An antibody Fv against an arginine-rich face of a phage head-tail adaptor

An arginine-rich surface poses a mixed chemical problem. Each arginine ends in a charged, well-hydrated group that is costly to bury, yet its flat face and aliphatic stem can also lie against nonpolar side chains. The site considered here, on a phage head-tail adaptor from Actinomycetes, presented such residues across several strands and their adjoining loops.

The target sequence was: MASLGSMRTTIDLIQPTVVRDKAGFTTTRDEVKATVRAQIEVRHASSAWVNRAAYSKADVLFRIRSFPGLSVTTDMEISGPDGRYVIDAVEVIGRYVEILAHQITPEGR

The starting antibody Fv was: VH: EVQLVESGGGLVQPGGSLRLSCAASGFTFSYYYMHWVRQAPGKGLEWVGWIEPGSGGTDYADSVKGRFTISADTSKNTAYLQMNSLRAEDTAVYYCAREDPAPDYWGQGTLVTVSS VL: DIQMTQSPSSLSASVGDRVTITCRASQDIRYFLAWYQQKPGKAPKLLIYSADDLESGVPSRFSGSGSGTDFTLTISSLQPEDFATYYCQQFYSEPLTFGQGTKVEIK

Modelled complex:
């Protein structure tokens, strides 16, 4: 029997960057800031979810260990096994960084 | 099903060494932090340390730091606790446990007795 | 280090009783609190994680509450198999620390 709404996987923390060429055209380049092991919890009513600013918006919680030298921000995105996620909120709590996110482009299988 | 099996416990003299093993099955071993927790006879639980098997990262309780080393062999789905410079106060049942997000599955434990 | 203090250290109860065990952390640990049951000669068994989330397969008579520094484990109607020692444990920061335990005995 699986844990209630949780699993573990590897994710990429991605910084999209707008770059411009000599002709003035812009593109978006993804910079992988880190690849980390994350616990994933599906949205549910619990202490981990209630009273968070992004509670009603987010689909999932990614929990990673605190990592010196990495600051996770809401302008970053997450690439995971089921696709790409927009970060709605970030909270550093004890030994963890908790990331509330919602999926934007599901990678079908 | 998730299974953790500790082995390697036994009787050892003060100053001696012993290596414990924790064989894991039923889950993707490299995805989970693994903990060692000990319990002296008739006493409560004391955290010893953890390992992240994929990276080899570790952390230890102050009481064992410098004497104990946690390692893992991901090809064998096994975590290890190398105990050196053993003292009488290290006498305990040693458990390994998987973390998700707290230690959720525990092995049966293996007894280490440090006595002259 | 975060010190975890359980109360009471032991209690006697009858089948059907409501049992309450408390756990206090020496600093704010948010919801990073787990409860374990341990029977003699056995490994601890996780009951509650993240203060109030019931582990799969654990009977619904067990519940957890609290956040910050004050936490409670409740058994709504004690059953014969519930006579055991209960531990709280914080997983907010290293070193991971446990309460001293609460022994629940048959009256």
């Amino acid at each position: 029997m699986a844990s209630l709404g949780s699993m573990r996987t590897t994710i990429d923390l991605i910084q999209p960057t707008v770059v411009r060429d000599k002709a003035g055209f812009t593109t978006t380049r993804d910079e992988v800031k880190a690849t980390v092991r994350a616990q994933i919890e599906v949205r549910h009513a619990s202490s981990a979810w209630v009273n968070r600013a992004a509670y009603s918006k987010a689909d999932v919680l990614f929990r990673i260990r605190s990592f010196p030298g990495l600051s996770v921000t809401t302008d970053m995105e997450i690439s995971g096994p089921d696709g790409r996620y927009v970060i709605d909120a970030v909270e550093v709590i004890g030994r963890y960084v908790e990331i509330l996110a919602h999926q934007i482009t599901p990678e079908g299988r | 099903e998730v299974q953790l099996v500790e082995s390697g416990g036994g009787l050892v003299q003060p100053g001696g060494s012993l290596r414990l093993s924790c064989a894991a099955s039923g889950f993707t071993f490299s995805y989970y932090y693994m903990h060692w927790v000990r319990q002296a006879p008739g006493k409560g639980l004391e955290w010893v340390g953890w390992i992240e098997p994929g990276s080899g990262g570790t952390d230890y309780a102050d009481s064992v730091k410098g004497r104990f080393t946690i390692s893992a062999d991901t090809s064998k789905n096994t975590a290890y606790l190398q105990m050196n410079s053993l003292r009488a106060e290290d006498t305990a049942v040693y458990y390994c446990a998987r973390e998700d997000p707290a230690p959720d599955y525990w092995g049966q434990g293996t007894l280490v007795t440090v006595s002259s | 280090d975060i010190q975890m203090t359980q109360s009471p250290s032991s209690l006697s109860a009858s089948v059907g009783d409501r049992v309450t065990i408390t756990c206090r952390a020496s600093q704010d640990i948010r919801y990073f609190l787990a409860w374990y049951q341990q029977k003699p000669g056995k490994a601890p068994k996780l009951l509650i994680y993240s203060a109030d989330d019931l582990e799969s397969g654990v009977p619904s008579r067990f519940s957890g509450s609290g956040s910050g520094t004050d936490f409670t484990l409740t058994i709504s109607s004690l059953q014969p198999e519930d006579f055991a020692t209960y531990y709280c444990q914080q997983f907010y920061s290293e070193p991971l620390t446990f309460g001293q335990g609460t022994k629940v005995e048959i009256k």

All structures and effects on binding were computed rather than measured, and the predictions may be mistaken. Binder residues carry the prefix HC (heavy chain) or LC (light chain), and unprefixed residues belong to the target. Numbering is sequential along each chain. Each variant was made from, and compared with, the best design so far.

The first edit, HC E99W, greatly reduced predicted binding. In the starting design, HC Glu99 of CDR-H3 formed salt bridges with Arg65 and Arg95 and a hydrogen bond to Tyr96. The variant could not be placed reliably on the target, so its contacts were unknown. Trading charge pairing for bulk was presumably too costly in this background.

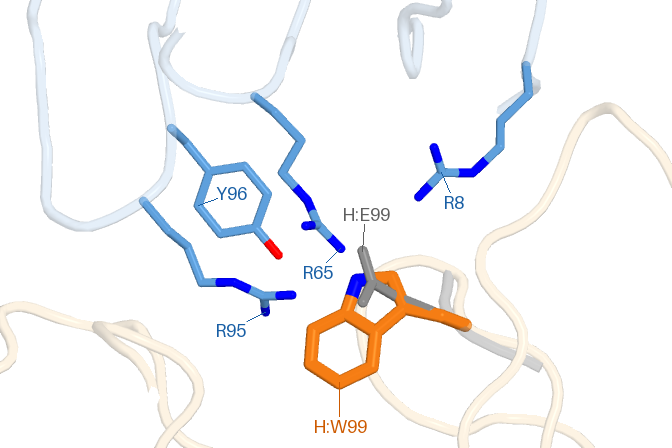
HC E99W is laid onto the earlier pose near Arg8, Arg65, Arg95 and Tyr96, with the old side chain gray, the new one orange and target residues blue. These views use one predicted model apiece and draw its polar contacts as dashes; the text follows the consensus of the predictions, so the two can differ.

LC F32L/S50N/Y92F/L96F was predicted to be deleterious. LC Leu32 in CDR-L1 still touched Ile93 but no longer reached Tyr96, while LC Asn50 only grazed the target. In CDR-L3, LC Phe92 and LC Phe96 kept their predecessors' contacts. Across the interface, HC Asp100 lost its salt bridge to Arg8. Either loss may have mattered, but no single edit could be blamed.

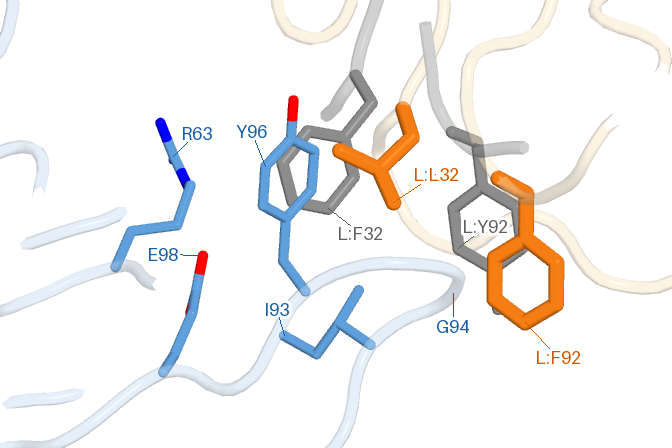
LC Y92F/F32L is shown with Arg63, Ile93, Gly94, Tyr96 and Glu98.

With HC S30N/G54N and LC F32M/L96H, predicted binding was sharply reduced. Previously, the backbone of HC Ser30 had hydrogen-bonded to Arg37, LC Phe32 had rested against Ile93 and Tyr96, and LC Leu96 had touched Arg95. HC Gly54 had no stable partner. No dependable model of the new complex emerged, leaving the cause unresolved.

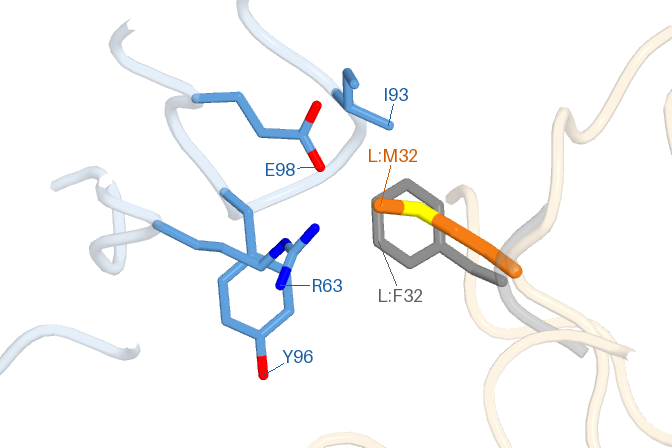
LC F32M is shown near Arg63, Ile93, Tyr96 and Glu98.

Combining HC P101A with LC L96E improved predicted binding. LC Glu96 replaced a nonpolar contact with Arg95 by a salt bridge, a natural match for that side chain's charge. In CDR-H3, HC Ala101 lay against Arg8, whereas the proline had met Gln39. The Fv also shifted, bringing HC Tyr31 to Thr35 and HC Tyr32 to Arg37. Both the new charge pair and a loop freed from proline's constraint could have contributed, and both edits were carried forward.

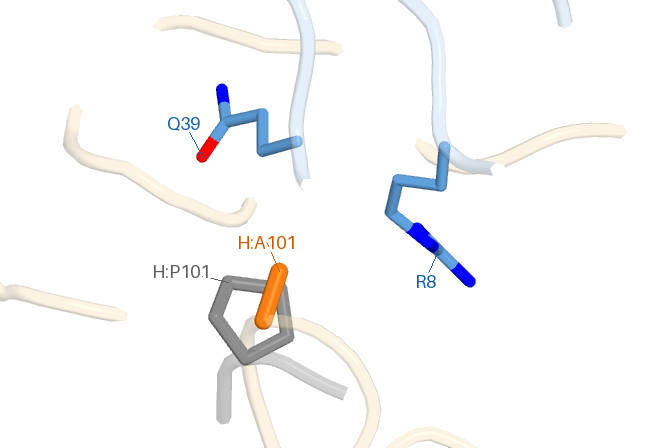
HC P101A is shown with Arg8 and Gln39, the old binder laid onto the new pose.

The variant bearing HC Y32D/D100E and LC F91D/E96L was predicted to be strongly deleterious. HC Asp32 gained a salt bridge to Arg37, but HC Glu100 lost those that aspartate had made with Arg8 and Arg37. LC Asp91 hydrogen-bonded to Tyr96 in place of phenylalanine's packing, and the return to LC Leu96 removed a charge pair with Arg95. Simply adding acids to a basic site appeared insufficient.

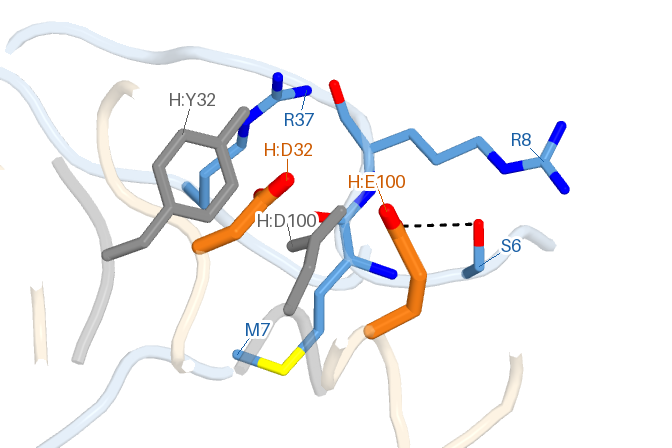
HC D100E/Y32D is shown with Ser6, Met7, Arg8 and Arg37.

Predicted binding was also greatly reduced by HC D100Y with LC D53R/E94D/E96W. These edits removed the carboxylate of HC Asp100, which had paired with Arg8 and Arg37, and altered both CDR-L3 partners of Arg95. They also put a positive charge where LC Asp53 had hydrogen-bonded to Gln39. Poorer charge complementarity was a plausible cause, although the variant's placement was too uncertain to show it.

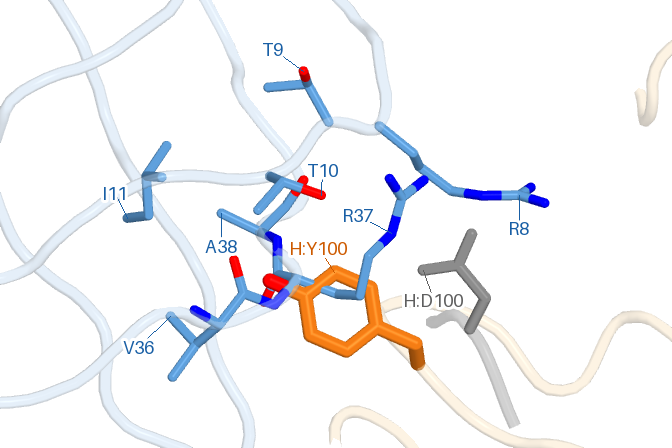
HC D100Y is laid onto the earlier pose near Arg8, Thr10, Arg37 and Ala38.

The single edit HC A101W was predicted to be beneficial. Where alanine had touched only Arg8, the indole also reached Gln39, Arg63, Ile64 and Tyr96. A broad ring suits such a patch, since it can cover arginine side chains and nonpolar groups alike. The added packing apparently outweighed the loss of hydrogen bonds from HC Tyr33 to the Ser66 backbone and from HC Glu99 to Tyr96. The edit was retained.

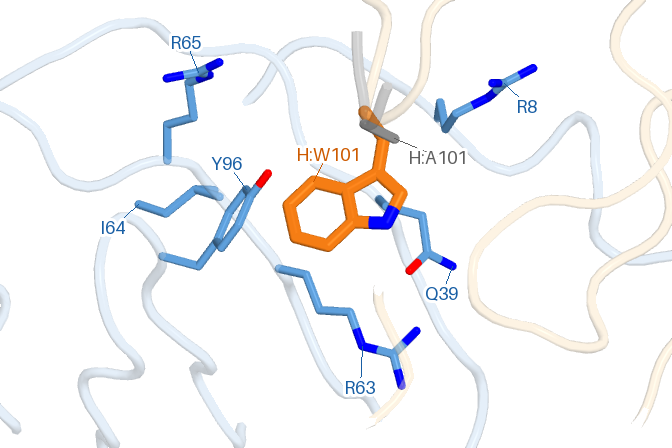
HC A101W is shown among Arg8, Gln39, Arg63, Ile64, Arg65 and Tyr96.

HC G54N together with LC F91I reduced predicted binding. HC position 54, in CDR-H2, made no lasting contact before or after, and LC Ile91 preserved the backbone hydrogen bonds to Arg95 and Tyr96. The losses lay elsewhere, including the contact of HC Trp101 with Ile64 and the hydrogen bond from HC Tyr32 to Arg37.

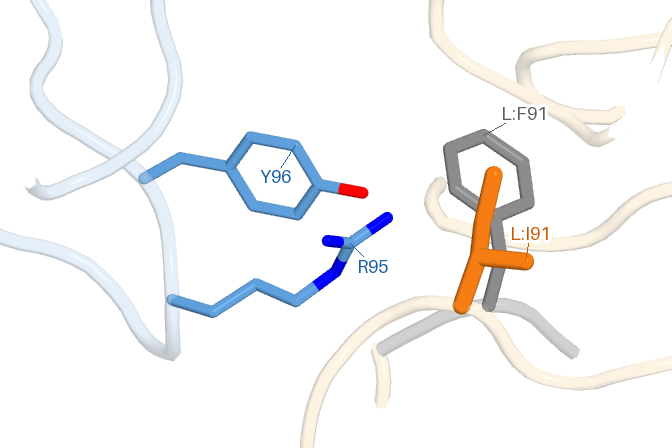
LC F91I, from the paired edits, is shown with Arg95 and Tyr96.

On its own, LC F91I was again predicted to be deleterious, so the HC edit was not needed for a decline. The backbone bonds persisted, but HC Tyr32 lost its hydrogen bond to Arg37 and LC Tyr49 parted from Gln39, both as in the preceding variant. Exchanging the ring for a branched side chain may have acted indirectly, by changing how neighboring residues sat.

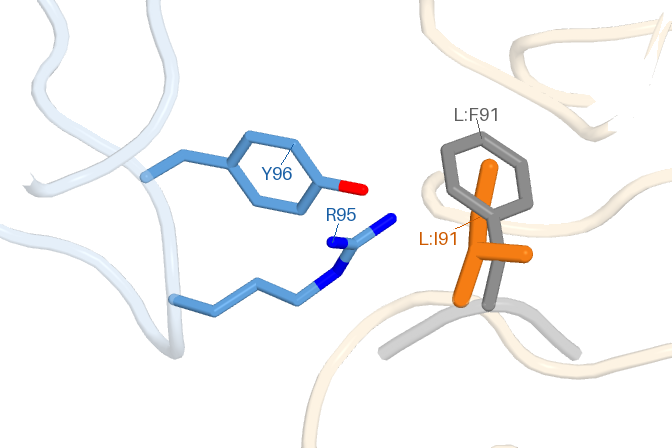
The single edit LC F91I is shown beside Arg95 and Tyr96.

LC F91N greatly reduced predicted binding. Unlike isoleucine, asparagine gave up the backbone hydrogen bonds and only brushed Arg95 and Tyr96. New hydrogen bonds from CDR-L2 to Gln39 did not compensate. This suggested that a hydrophobic side chain helped hold this stretch of backbone against the target.

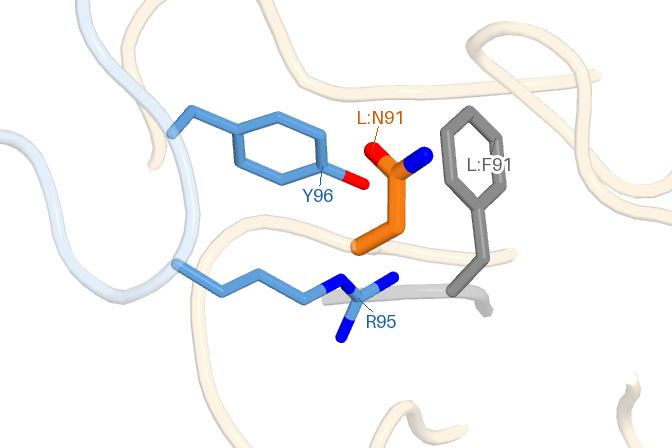
LC F91N is shown beside Arg95 and Tyr96.

For LC Y49V/L54G/S56K/S93D, predicted binding was reduced. The framework residue LC Tyr49 had leaned on Arg8 and Gln39, and the shorter valine reached neither. LC positions 54 and 56 remained without steady partners, while LC Asp93 came against Gly94. The Fv shifted and HC Asp100 lost packing and a backbone hydrogen bond with Arg8, so a looser hold on that arginine was one possible explanation.

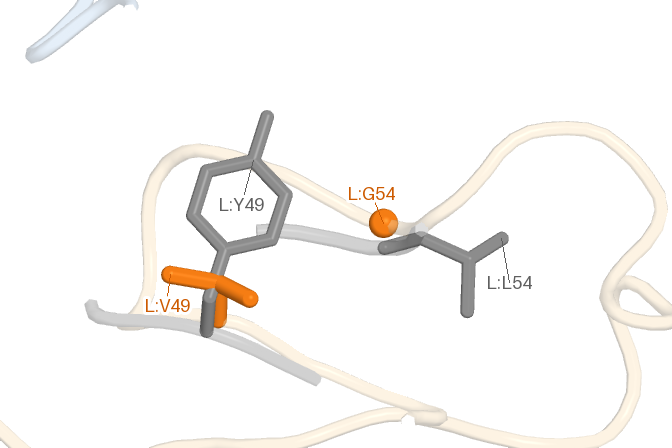
LC Y49V/L54G is shown with the old binder laid onto the new pose and no target residue near enough to draw.

The pairing of HC E99W with LC F91I was predicted to be roughly neutral. HC Trp99 lay against Arg65 instead of forming a salt bridge, LC Ile91 kept its backbone bonds, and HC Trp101 gained contacts with Ala38 and the Arg37 backbone. Each edit had been unfavorable alone, but HC E99W had been tried before HC Trp101 and LC Glu96 were present. With LC Glu96 now pairing with Arg95, HC Glu99 may have become dispensable. The variant was not adopted.

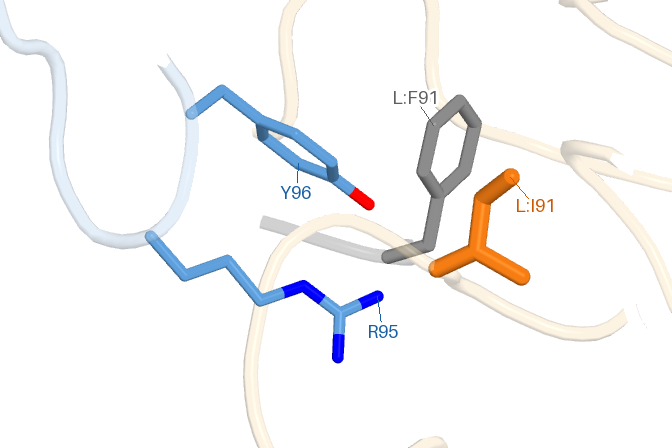
LC F91I, here accompanying HC E99W, is shown with Arg95 and Tyr96.

HC E99W/W101F with LC F91I/E94D improved predicted binding. HC Phe101, although smaller than tryptophan, kept its packing partners and added Arg37 and Ala38. HC Trp99 met both Arg65 and Tyr96, LC Ile91 held its backbone bonds, and the shorter LC Asp94 still paired with Arg95. Comparison with the preceding variant pointed to HC W101F, LC E94D or both as the source of the gain, perhaps through a closer fit. All four edits were carried forward.

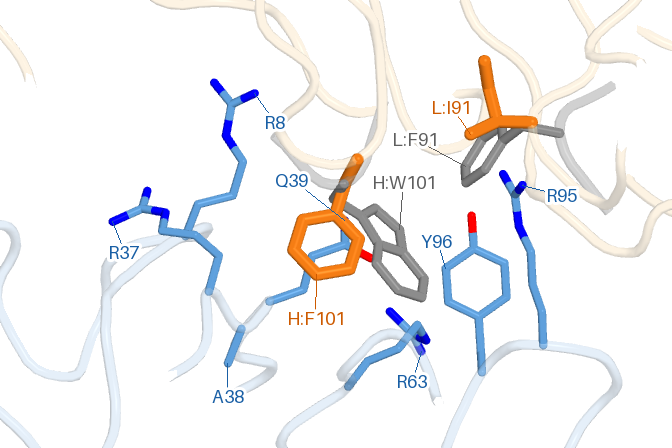
HC W101F and LC F91I are shown with Arg8, Arg37, Ala38, Gln39, Arg63, Arg95 and Tyr96.

A large reduction in predicted binding followed HC Y33E/F101T with LC Y49Q/Y92E. HC Thr101 touched only Ser6, abandoning the whole patch that phenylalanine had covered, and LC Gln49 lost tyrosine's contact with Arg8. The Fv shifted, with LC Glu92 still bonded to Arg95 through its backbone. HC Glu33 formed salt bridges to Arg65 and Arg95, but these seemingly could not replace the aromatic packing.

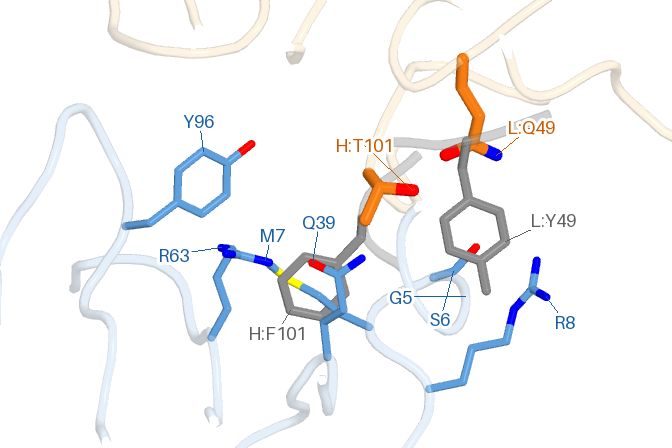
HC F101T and LC Y49Q are shown with Ser6, Arg8, Gln39, Arg63 and Tyr96.

HC D104K with LC Y49W was predicted to be deleterious. In the best design so far, HC Asp104 of CDR-H3 formed a salt bridge with Arg8, and lysine put a like charge there instead. LC Trp49 kept the contact with Arg8 and added Gln39. The charge reversal was the likelier cause, though the edits were not separated.

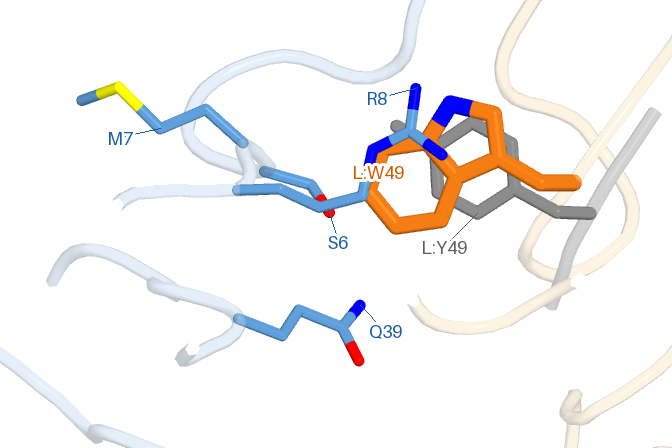
LC Y49W is shown with Ser6, Met7, Arg8 and Gln39.

Predicted binding was essentially unchanged by HC Y33S. The CDR-H1 tyrosine had rested on Arg65, which serine scarcely reached. HC Glu52, however, gained a salt bridge to Arg65 and a contact with Phe67, possibly offsetting this and other losses, among them the pairing of HC Asp104 with Arg8. The tyrosine was kept.

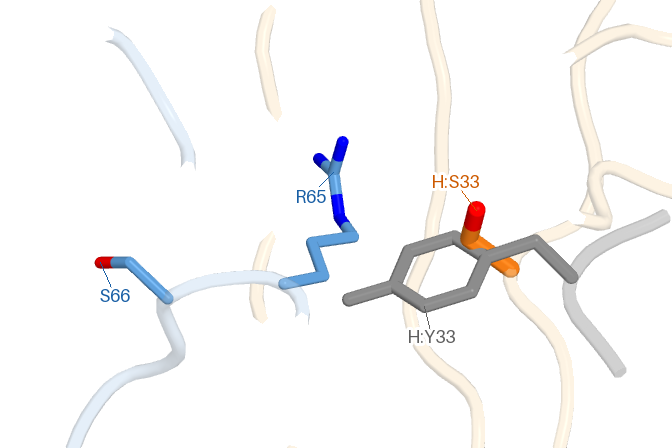
HC Y33S is shown with Arg65 and Ser66.

HC Y33N/D100E was predicted to be strongly deleterious. HC Asn33 still touched Arg65, and HC Glu100 kept the backbone bond to Arg8 and the salt bridge to Arg37. The losses elsewhere matched those of the neutral HC Y33S, so the contacts did not explain the outcome. Since HC position 33 had tolerated serine, the longer acid was the more probable cause.

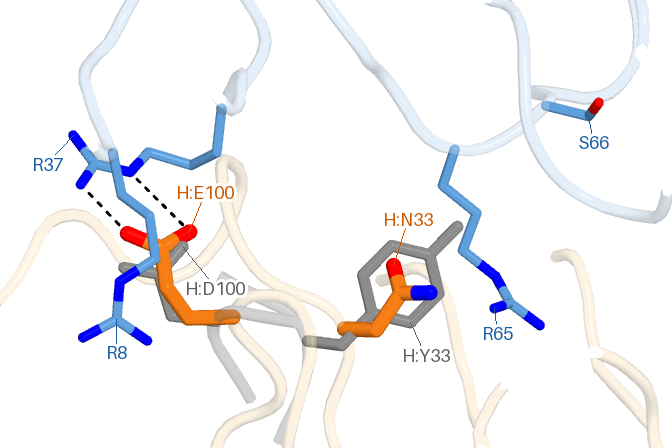
HC D100E/Y33N is shown with Arg8, Arg37, Arg65 and Ser66.

HC D104Q greatly reduced predicted binding. A neutral amide replaced the carboxylate that had paired with Arg8, and no reliable bound arrangement was found. Together with the lysine variant, this suggested a preference for aspartate. The salt bridge was probably only part of the reason, because HC Y33S had lost it without penalty and the variant with the repulsive lysine had suffered less.

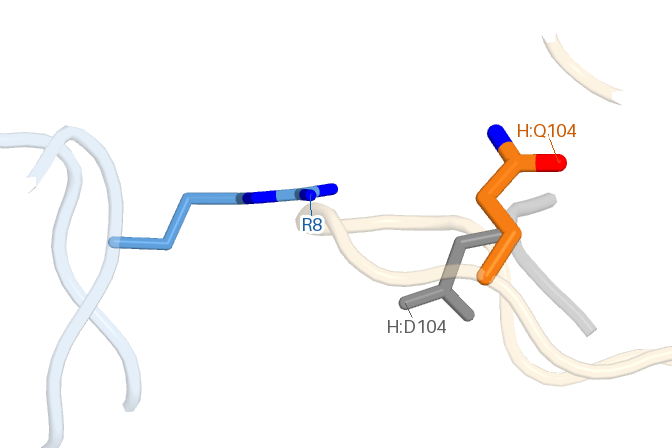
HC D104Q is laid onto the earlier pose beside Arg8.

The best design overall carried HC E99W/P101F and LC F91I/E94D/L96E relative to the start. Its predicted binding was greatly improved over the starting design, and its interface was modelled with confidence.

Its sequence was: VH: EVQLVESGGGLVQPGGSLRLSCAASGFTFSYYYMHWVRQAPGKGLEWVGWIEPGSGGTDYADSVKGRFTISADTSKNTAYLQMNSLRAEDTAVYYCARWDFAPDYWGQGTLVTVSS VL: DIQMTQSPSSLSASVGDRVTITCRASQDIRYFLAWYQQKPGKAPKLLIYSADDLESGVPSRFSGSGSGTDFTLTISSLQPEDFATYYCQQIYSDPETFGQGTKVEIK

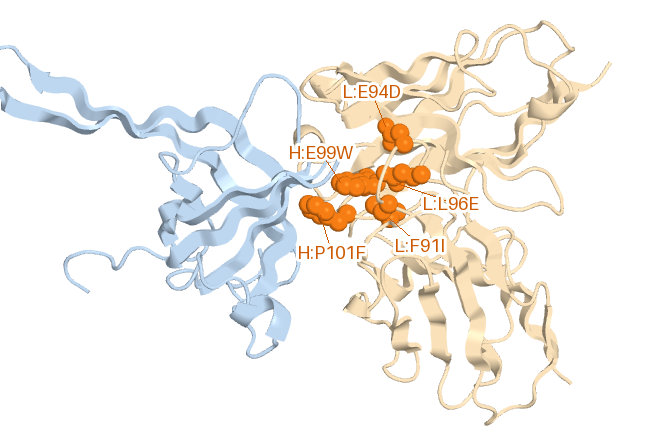
The whole final complex is shown with the target pale blue, the binder pale orange and the side chains that differ from the start as orange spheres.

Against this target, the predictions favored an aromatic center in CDR-H3 with well-placed acids around it. HC position 101 did best with phenylalanine or tryptophan, covering Arg8, Gln39, Arg63, Ile64 and Tyr96. Tryptophan at HC position 99 could extend that surface over Arg65, but was accepted only in designs that also had that ring and LC Glu96. The favored charge pairs were HC Asp100 with Arg37, HC Asp104 with Arg8, and LC Asp94 and LC Glu96 with Arg95. LC position 91 called for a hydrophobic side chain behind its backbone bonds to Arg95 and Tyr96, with isoleucine acceptable only alongside HC Trp99. Aromatic residues at LC positions 32 and 49 also seemed preferable, though that evidence came from combined edits.

The predictions disfavored small polar residues at LC position 91, replacement of HC Asp104, and the combinations that put threonine at HC position 101 or replaced HC Asp100, even by glutamate. Despite the site's many arginines, variants that traded interface rings for extra carboxylates were predicted to bind much less well.